Tuning a helical minibinder against a Fictibacillus DUF5082 protein

The target, a DUF5082 domain-containing protein from Fictibacillus (possibly just one domain of it): MLGFMDGVRVQRQIESINRDIQQIKEVQLGLLTLQKETNTLSQNIARDVTQETREDIWKGKKQQEYKDMYESLDKTLSMFKGDIGQQVYYMEYWIYYLEGERSRLMVSLHEMKEALKKQESTK

The starting binder, 88 residues long: SKARRREYYEELVKIRDRTIDLADAQLDIVRAMLERLEEDDDDDDDDDRDEEFRAFLEAMIEAYREFVEFLAEKIGDTIDDLAEAIDD

Modelled complex:
């Protein structure tokens, strides 16, 4: 009954893929949450820059230094949000691939079980 | 204001630390998966899909490492700048 041991191996592979998909989804959710937090920080910075650097409130070299600092920070956060989005896309493709692999293995397992039933004279 | 710069500093540190944690989790999953592909190579030796997927995982590891290195450098520089601004 060598086919029985192959079926056990395939079932373990399916279970391993299920665990991987769950872990990947948890990382993906973490990335989406991080992107939301980054966007909120960027919005708060933009609001504060508008309020603190109004020309009718204060002007000069100190004002320009604050604007430059916040502009650099905003640029960094914008690039970071884009990079998070790319990682989320990679994670989505990863899940899609694993779901396809799982489906192939489930078909193989079903075929192995059907073949074993036909070879056995029991129910 | 000084209070607002402290809030930005704290959020950036939090974002950096969570990004590192997510990068570590991702790399652990990828490394475990690559290890299993190497173990199963004898059983499915001619599947072009497995080789294409290995190449994808390796490319993903490299891209994510570059992502984390960029984050650590640029966010770290910004954190240091904000820390100096808070102390002034």
């Amino acid at each position: 009954m060598l086919g029985f041991m192959d079926g056990v191996r395939v079932q373990r592979q399916i279970e391993s893929i299920n665990r991987d998909i769950q872990q990947i989804k948890e990382v993906q959710l973490g990335l989406l949450t991080l992107q939301k937090e980054t966007n909120t920080l960027s919005q708060n910075i933009a609001r504060d820059v508008t309020q603190e650097t109004r020309e009718d409130i204060w002007k000069g070299k100190k004002q320009q230094e604050y604007k430059d600092m916040y502009e650099s920070l905003d640029k960094t956060l914008s690039m970071f949000k884009g990079d998070i989005g790319q990682q989320v896309y990679y994670m989505e493709y990863w899940i899609y691939y694993l779901e396809g692999e799982r489906s192939r293995l489930m078909v193989s397992l079903h075929e192995m079980k059907e073949a074993l039933k036909k070879q056995e004279s029991t129910k | 204001s000084k209070a607002r710069r402290r809030e930005y500093y704290e959020e950036l540190v939090k974002i950096r630390d969570r990004t590192i944690d997510l990068a570590d989790a991702q790399l652990d999953i990828v490394r475990a998966m690559l290890e299993r592909l190497e173990e199963d190579d004898d059983d499915d030796d001619d599947d072009d899909r497995d080789e294409e997927f290995r190449a994808f995982l390796e490319a993903m590891i490299e891209a994510y490492r570059e992502f984390v290195e960029f984050l650590a450098e640029k966010i770290g520089d910004t954190i240091d700048d904000l820390a100096e601004a808070i102390d002034d």

The binder laid two helices along a helical face of the target. The middle of that face was largely hydrophobic, running from Leu41 through Leu34 and Phe80 to Trp94, and was bordered by acidic residues such as Asp20, Glu37, Asp48 and Glu101.

All structures were computed, as was every verdict on whether binding rose, fell or held steady; nothing was measured. Each variant was built on the best design so far, the incumbent, and compared with it. Substitutions were always in the binder.

Variant 1. Tyrosine 8 to methionine was paired with aspartate 47 to tryptophan. Tyr8 had lain against target Leu41 and Ile45 and hydrogen-bonded to Asp48 and the Asn44 backbone, while Asp47 had no stable contact. Modeling suggested that the binder lost much of its affinity, and the pair was discarded. No reliable pose emerged, so neither substitution could be singled out as the cause.

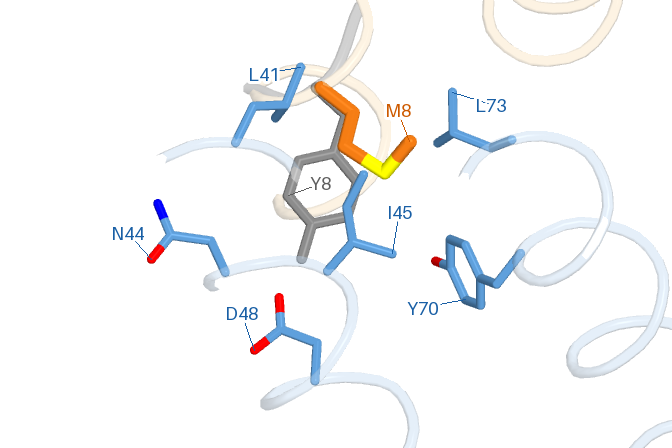
Tyrosine 8 to methionine, overlaid on the earlier pose near target Leu41, Asn44, Ile45 and Asp48, with the old side chain gray, the new one orange and target residues blue. Dashes in these pictures mark polar contacts in a single prediction; the discussion ignores those that don't recur across predictions.

Variant 2. Methionine 33 to arginine came with tyrosine 64 to phenylalanine. Met33 had touched target Asp20, Trp94 and Leu98, and Tyr64 had touched Gln87. Given both, the binder was expected to bind better, and it became the incumbent. Arg33 traded its packing for a salt bridge with target Asp20, while Phe64 stayed against Gln87. A polar partner plausibly suited the aspartate better than methionine had, though the loss of the hydroxyl at 64 may also have counted.

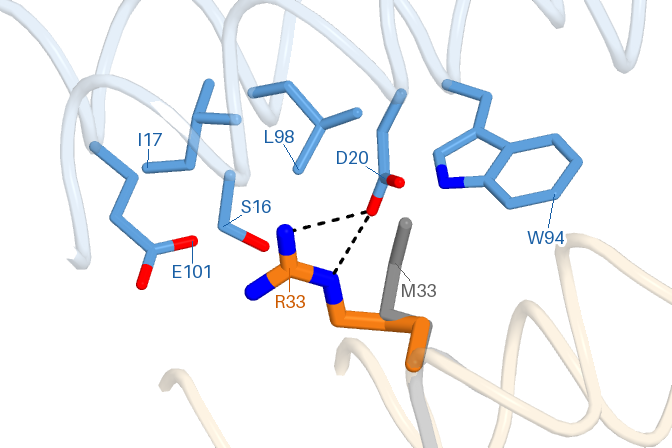
Methionine 33 to arginine, near target Asp20, Trp94 and Leu98.

Variant 3. Arginine 18 to alanine accompanied phenylalanine 53 to tyrosine. Arg18 had touched target Leu34 and formed a salt bridge with Glu37; Phe53 had rested on Trp94 and Tyr97. For predicted binding, the pair was beneficial and was carried forward. Ala18 only grazed target Leu34, whereas Tyr53 kept the aromatic packing and added a hydrogen bond to Trp94. That bond may have helped, but its share was not isolated.

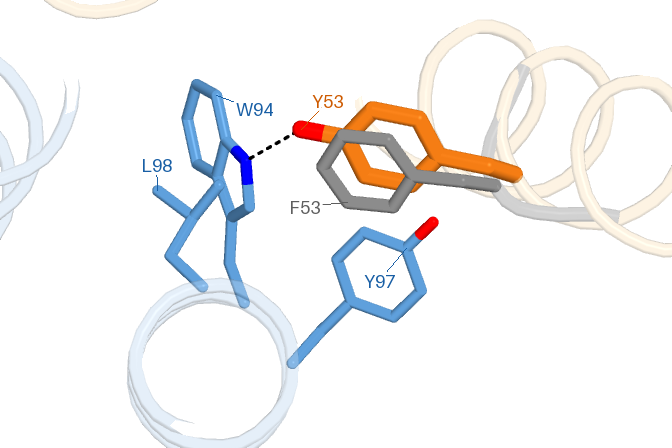
Phenylalanine 53 to tyrosine, near target Trp94, Tyr97 and Leu98.

Variant 4. The substitutions were glutamine 26 to tryptophan, arginine 33 to asparagine, alanine 63 to arginine and threonine 78 to lysine. On the target, Gln26 had hydrogen-bonded to Gln87 and touched Met91, Arg33 had paired with Asp20, Ala63 had brushed Gln86, Gln87 and Tyr90, and Thr78 had touched Leu73. Modeling suggested that the binder gained affinity, and all four were kept. Trp26 covered target Gln87 and Met91, and Asn33 hydrogen-bonded to Asp20. Arg63 lay on target Tyr90 and hydrogen-bonded to Gln86, while Lys78 stretched over Leu73 and Thr76 and hydrogen-bonded to Ser72. The larger side chains probably covered more surface between them, since even arginine and lysine can pack through their long hydrocarbon stems.

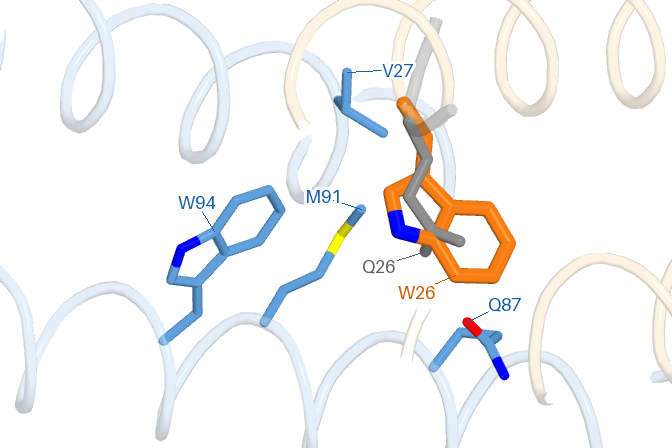
Glutamine 26 to tryptophan, near target Val27, Gln87, Met91 and Trp94.

Variant 5. Tyrosine 8 to isoleucine was combined with asparagine 33 to arginine. Tyr8 had touched target Leu41, Ile45 and Tyr70 and hydrogen-bonded to the Asn44 backbone; Asn33 had bonded to Asp20. With these, the binder was predicted to bind worse, so the incumbent stood. Ile8 kept the hydrophobic contacts but lost target Asn44, and Arg33 regained its salt bridge and touched Trp94. Arginine had been part of a gain in variant 2, so its effect may depend on context, and the cause here remained unclear.

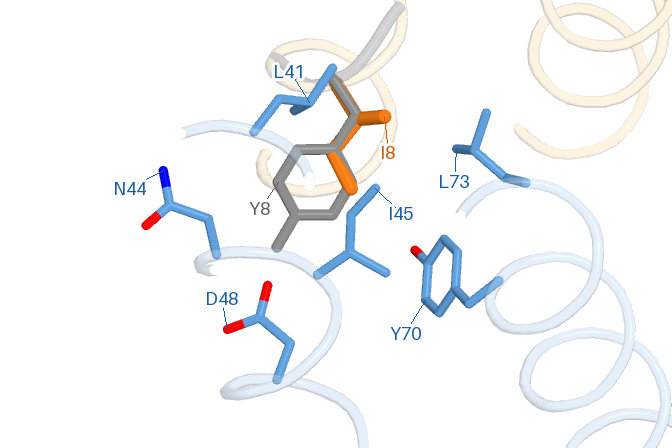
Tyrosine 8 to isoleucine, near target Leu41, Asn44, Ile45 and Tyr70.

Variant 6. Phenylalanine 56 to isoleucine came with isoleucine 75 to leucine. Phe56 had packed against target Tyr93 and Trp94, and Ile75 against Phe80. In the model, the pair was strongly detrimental to binding and was dropped. Ile56 reached only target Tyr93, and Leu75 left Phe80 to skim Thr76 and Leu77. Both positions stayed hydrophobic yet each lost an aromatic partner, suggesting that shape mattered as well as greasiness.

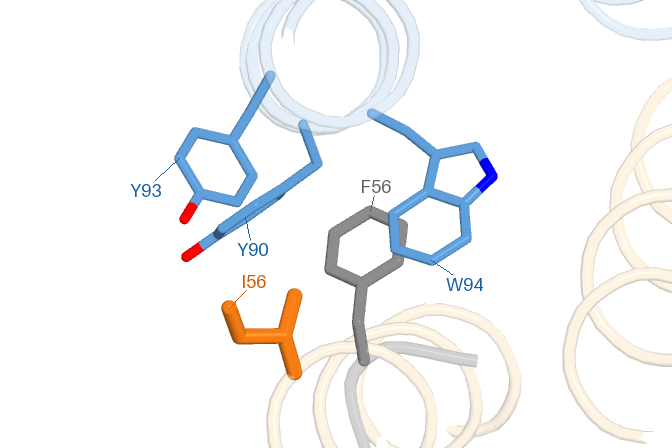
Phenylalanine 56 to isoleucine, near target Tyr90, Tyr93 and Trp94.

Variant 7. Valine 30 to isoleucine was paired with arginine 49 to tyrosine. Val30 had touched target Trp94, and Arg49 had formed a salt bridge with Glu101 while lying against the like-charged Arg104. Modeling suggested that the binder retained about the same affinity, and the incumbent stayed. Ile30 still met target Trp94; Tyr49 packed on Tyr97 and Glu101 and hydrogen-bonded to the Tyr97 backbone. The lost salt bridge may have been worth little with a repelling charge so close.

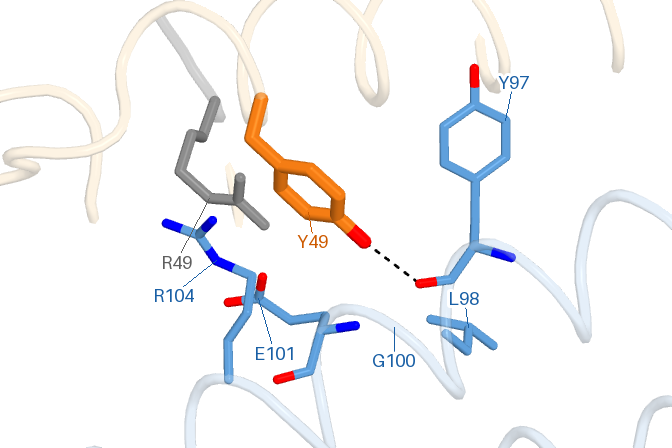
Arginine 49 to tyrosine, near target Tyr97, Glu101 and Arg104.

Variant 8. Tyrosine 8 to threonine accompanied aspartate 88 to serine. Tyr8 had contacted target Leu41, Asn44, Ile45 and Tyr70, and the terminal Asp88 had formed a salt bridge with Lys62. So altered, the binder was expected to bind much as before, and neither substitution was adopted. Thr8 touched only target Leu41 and Ile45, and Ser88 had no lasting partner. Apparently neither the ring at 8 nor the terminal salt bridge was essential.

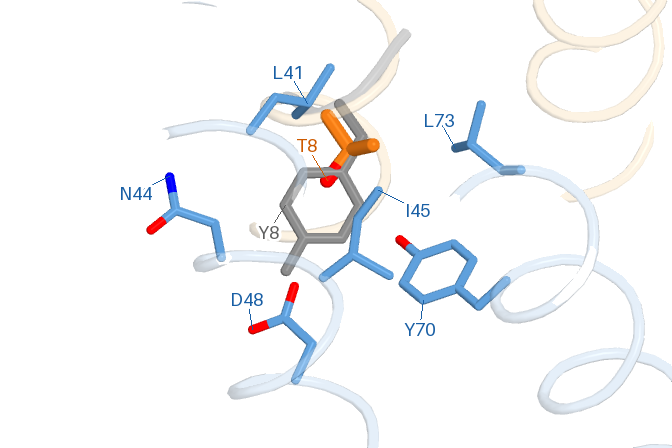
Tyrosine 8 to threonine, near target Leu41, Asn44, Ile45 and Tyr70.

Variant 9. Tyrosine 8 to phenylalanine came with leucine 57 to methionine. Tyr8 had the same partners, including its hydrogen bond to the target's Asn44 backbone, and Leu57 had rested on Trp94. For predicted binding, the pair was highly detrimental and was set aside. Phe8 lost that bond but kept its packing and added target Asp48, while Met57 still touched Trp94. These contacts did not explain so large a drop, although threonine had just been tolerated at 8, which cast suspicion on the more flexible methionine.

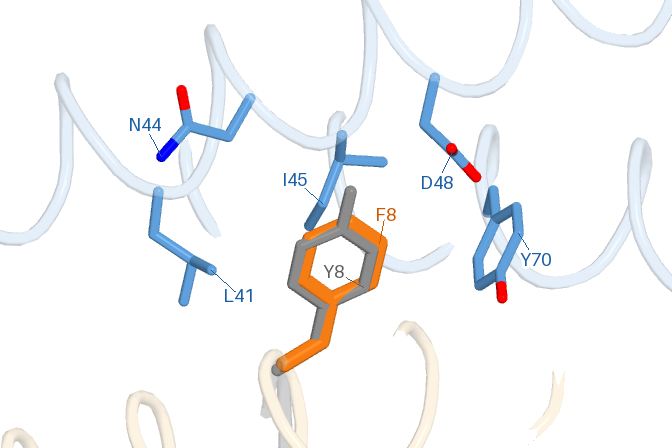
Tyrosine 8 to phenylalanine, near target Leu41, Asn44, Ile45, Asp48 and Tyr70.

Variant 10. The substitutions were tyrosine 8 to valine, leucine 12 to methionine, phenylalanine 67 to histidine and isoleucine 75 to glutamine. Tyr8 and Leu12 had shared target Leu41, Phe67 had touched Phe80, Asp83, Ile84 and Gln87, and Ile75 had touched Phe80. Modeling suggested a steep loss of affinity, and the variant was discarded. It could not be placed on the target with any certainty. Putting two polar side chains beside target Phe80 was a plausible cause, but an untested one.

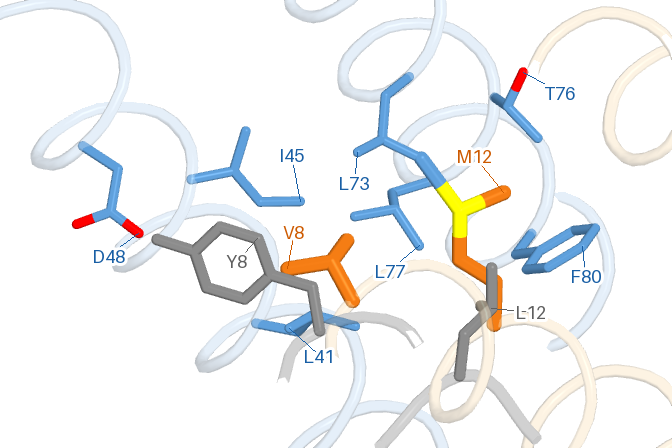
Tyrosine 8 to valine and leucine 12 to methionine, near target Leu41, Ile45, Leu73 and Phe80.

Variant 11. Lysine 14 to arginine was combined with phenylalanine 64 to arginine. Neither old residue held a stable target contact in the incumbent. Given both, the binder was predicted to bind better, and it took over as incumbent. Arg14 formed a salt bridge with target Glu37, whose earlier partner had been removed in variant 3. Arg64 found no steady partner, though binder Met60 now touched target Tyr90 and binder Phe67 reached Leu31. The gain could have come from the bridge, from this repacking or from both.

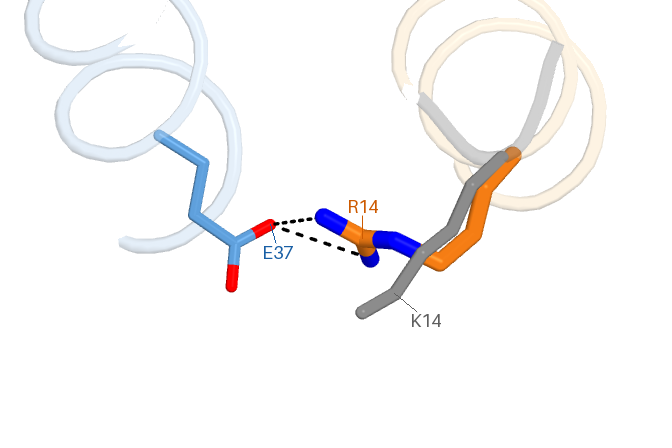
Lysine 14 to arginine, near target Glu37.

Variant 12. Tyrosine 8 to phenylalanine was paired with arginine 63 to alanine. Tyr8 had packed around target Leu41, Ile45 and Tyr70 and hydrogen-bonded to Asp48 and the Asn44 backbone; Arg63 had touched Tyr90. As far as modeled binding went, the pair was neutral and was not kept. Phe8 lost both bonds and target Tyr70 but kept most of its packing, and Ala63 still reached Tyr90. The hydroxyl seemed dispensable, pointing further toward Met57 as the trouble in variant 9.

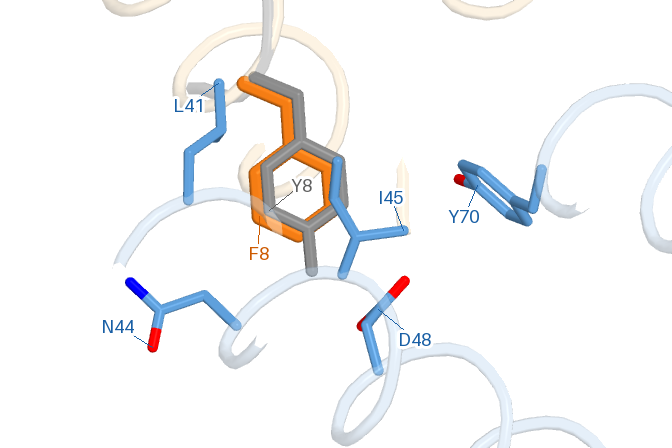
Tyrosine 8 to phenylalanine, near target Leu41, Asn44, Ile45 and Asp48.

Variant 13. Alanine 18 to arginine came with arginine 49 to aspartate. Ala18 had touched target Leu34, and Arg49 had sat between Glu101 and Arg104. Modeling suggested that the binder roughly retained its affinity, so the incumbent stood. Arg18 restored its salt bridge with target Glu37, and Asp49 only brushed Tyr97. With binder Arg14 already present, another partner for that glutamate perhaps added little, though a gain and a loss could have canceled.

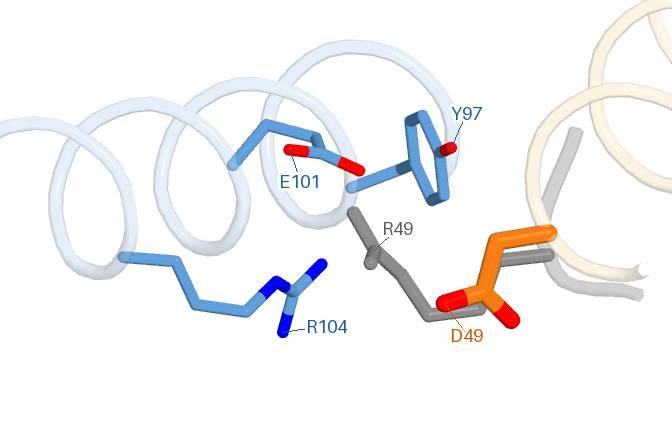
Arginine 49 to aspartate, near target Tyr97, Glu101 and Arg104.

Variant 14. Tyrosine 8 to arginine accompanied alanine 18 to tyrosine. Tyr8 had packed and hydrogen-bonded in the patch from target Leu41 to Asp48, and Ala18 had touched Leu34. With these, the binder was expected to bind no differently, and neither was adopted. Arg8 kept most of the packing and formed a salt bridge with target Asp48, and Tyr18 spread over Gly30, Thr33 and Leu34. However, binder Arg4 moved from target Asp48 to Glu52 and Glu55, and binder Arg14 lost Glu37, so the new contacts may merely have replaced old ones.

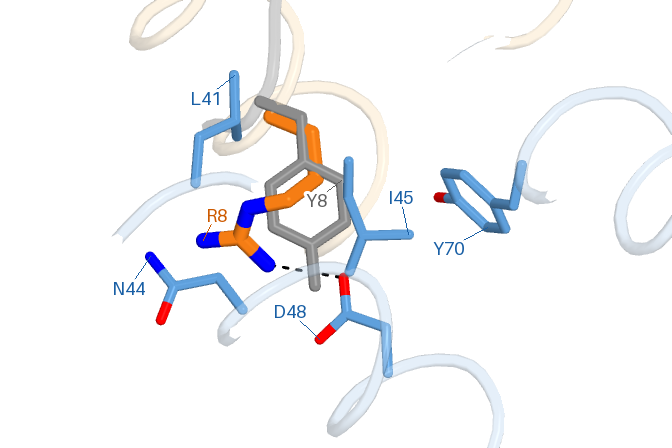
Tyrosine 8 to arginine, near target Leu41, Asn44, Ile45 and Asp48.

Variant 15. The substitutions were isoleucine 29 to phenylalanine, phenylalanine 56 to tryptophan, leucine 57 to phenylalanine and isoleucine 75 to tyrosine. The first three residues had surrounded target Trp94, with Ile29 also on Gln23 and Ile24 and Phe56 on Tyr93; Ile75 had touched Phe80. The set was predicted to be strongly detrimental to binding and was dropped. Phe29 left target Trp94 for Asp20, Trp56 swapped Tyr93 for Tyr97, and Phe57 and Tyr75 kept their partners. The hydrogen bonds of binder Asn33 and Tyr53 disappeared. The added bulk probably disturbed an already close fit.

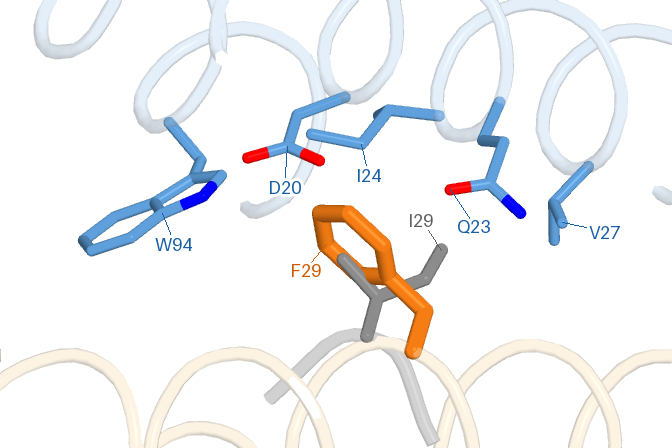
Isoleucine 29 to phenylalanine, near target Asp20, Gln23, Ile24 and Trp94.

Variant 16. Arginine 49 to glutamate was paired with tyrosine 53 to alanine. Arg49 had contacted target Glu101 and Arg104, while Tyr53 had packed on Trp94 and Tyr97 and hydrogen-bonded to the tryptophan. Modeling suggested that affinity was about unchanged, and the incumbent remained. Glu49 had no stable partner, and Ala53 still touched both target rings, without the bond. This end of the second helix appeared forgiving, which cautioned against crediting variant 3 to that bond alone.

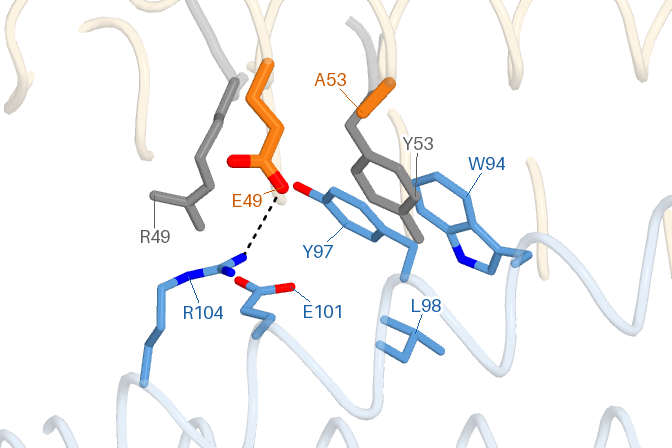
Tyrosine 53 to alanine and arginine 49 to glutamate, near target Trp94, Tyr97, Glu101 and Arg104.

Variant 17. Arginine 5 to phenylalanine came with isoleucine 15 to asparagine. Arg5 had touched target Tyr66, and Ile15 had nestled among Leu34, Glu37 and Phe80. Given these, the binder was predicted to bind worse, and both were rejected. Phe5 only grazed target Val49, Asn15 kept just Leu34, and binder Arg14 lost its salt bridge. An amide was probably a poor match for this hydrophobic spot, though Phe5 may have shared the blame.

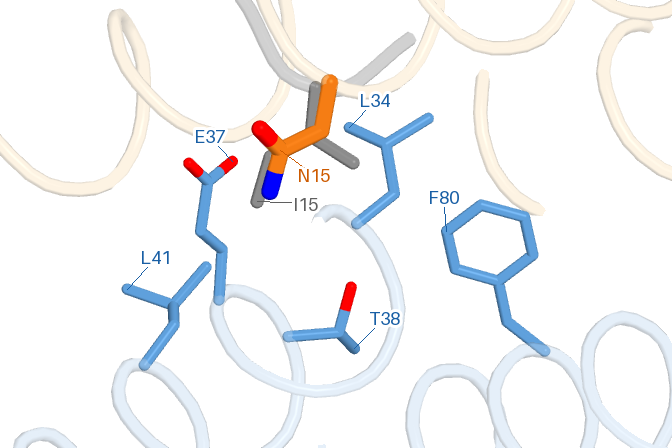
Isoleucine 15 to asparagine, near target Leu34, Glu37 and Phe80.

Variant 18. Phenylalanine 67 to methionine was combined with isoleucine 75 to arginine. Phe67 had contacted target Leu31, Phe80, Asp83, Ile84 and Gln87, and Ile75 had touched Phe80. For predicted binding, the pair was detrimental and was not kept. Met67 retained only the polar target residues Asp83 and Gln87, and Arg75 turned to Met79. Both had left target Phe80, which likely accounted for the loss.

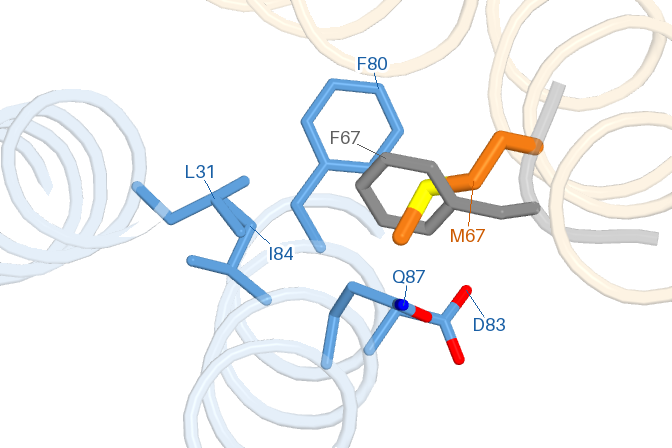
Phenylalanine 67 to methionine, near target Leu31, Phe80, Asp83, Ile84 and Gln87.

The best design overall was variant 11, which had a confidently modeled interface and was predicted to bind far better than the start. It differed from the start by Arg14, Ala18, Trp26, Asn33, Tyr53, Arg63, Arg64 and Lys78.

Its sequence: SKARRREYYEELVRIRDATIDLADAWLDIVRANLERLEEDDDDDDDDDRDEEYRAFLEAMIERRREFVEFLAEKIGDKIDDLAEAIDD

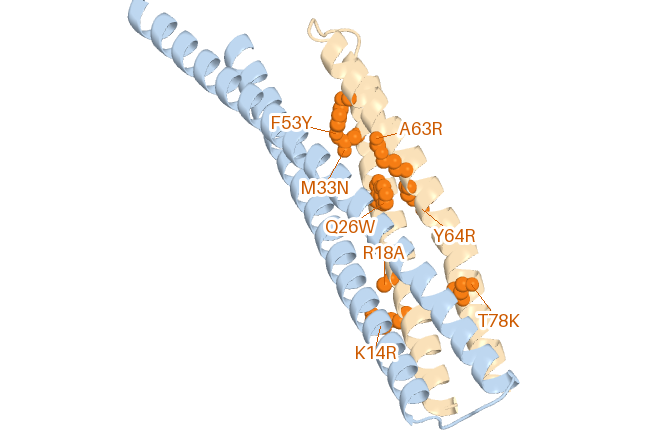
The whole final complex, with the target pale blue, the binder pale orange and side chains that differ from the start shown as orange spheres.

On this target, the predictions favored well-fitted hydrophobic packing around two aromatic residues. Target Phe80 was best served by binder Ile15, Phe67 and Ile75, alongside Thr19, Phe70 and Leu71. Target Trp94 was best served by binder Ile29, Phe56 and Leu57, with valine or isoleucine at 30. Every variant that altered 15, 29, 56, 57, 67 or 75 lost predicted affinity, although none of these was changed alone. The predictions thus argued against polar residues beside Phe80, extra bulk around Trp94, and even conservative swaps in either cluster.

Around that core, the favored design placed a broad ring at binder position 26 over target Met91, a hydrogen-bond donor at 33 for Asp20, an arginine at 14 for Glu37, and a lysine at 78 along Ser72 to Thr76, all of which arrived together with other substitutions. Binder positions 8, 18, 49, 53, 63 and 88 each accepted quite different side chains in at least one variant, and new contacts among them did not reliably raise predicted affinity.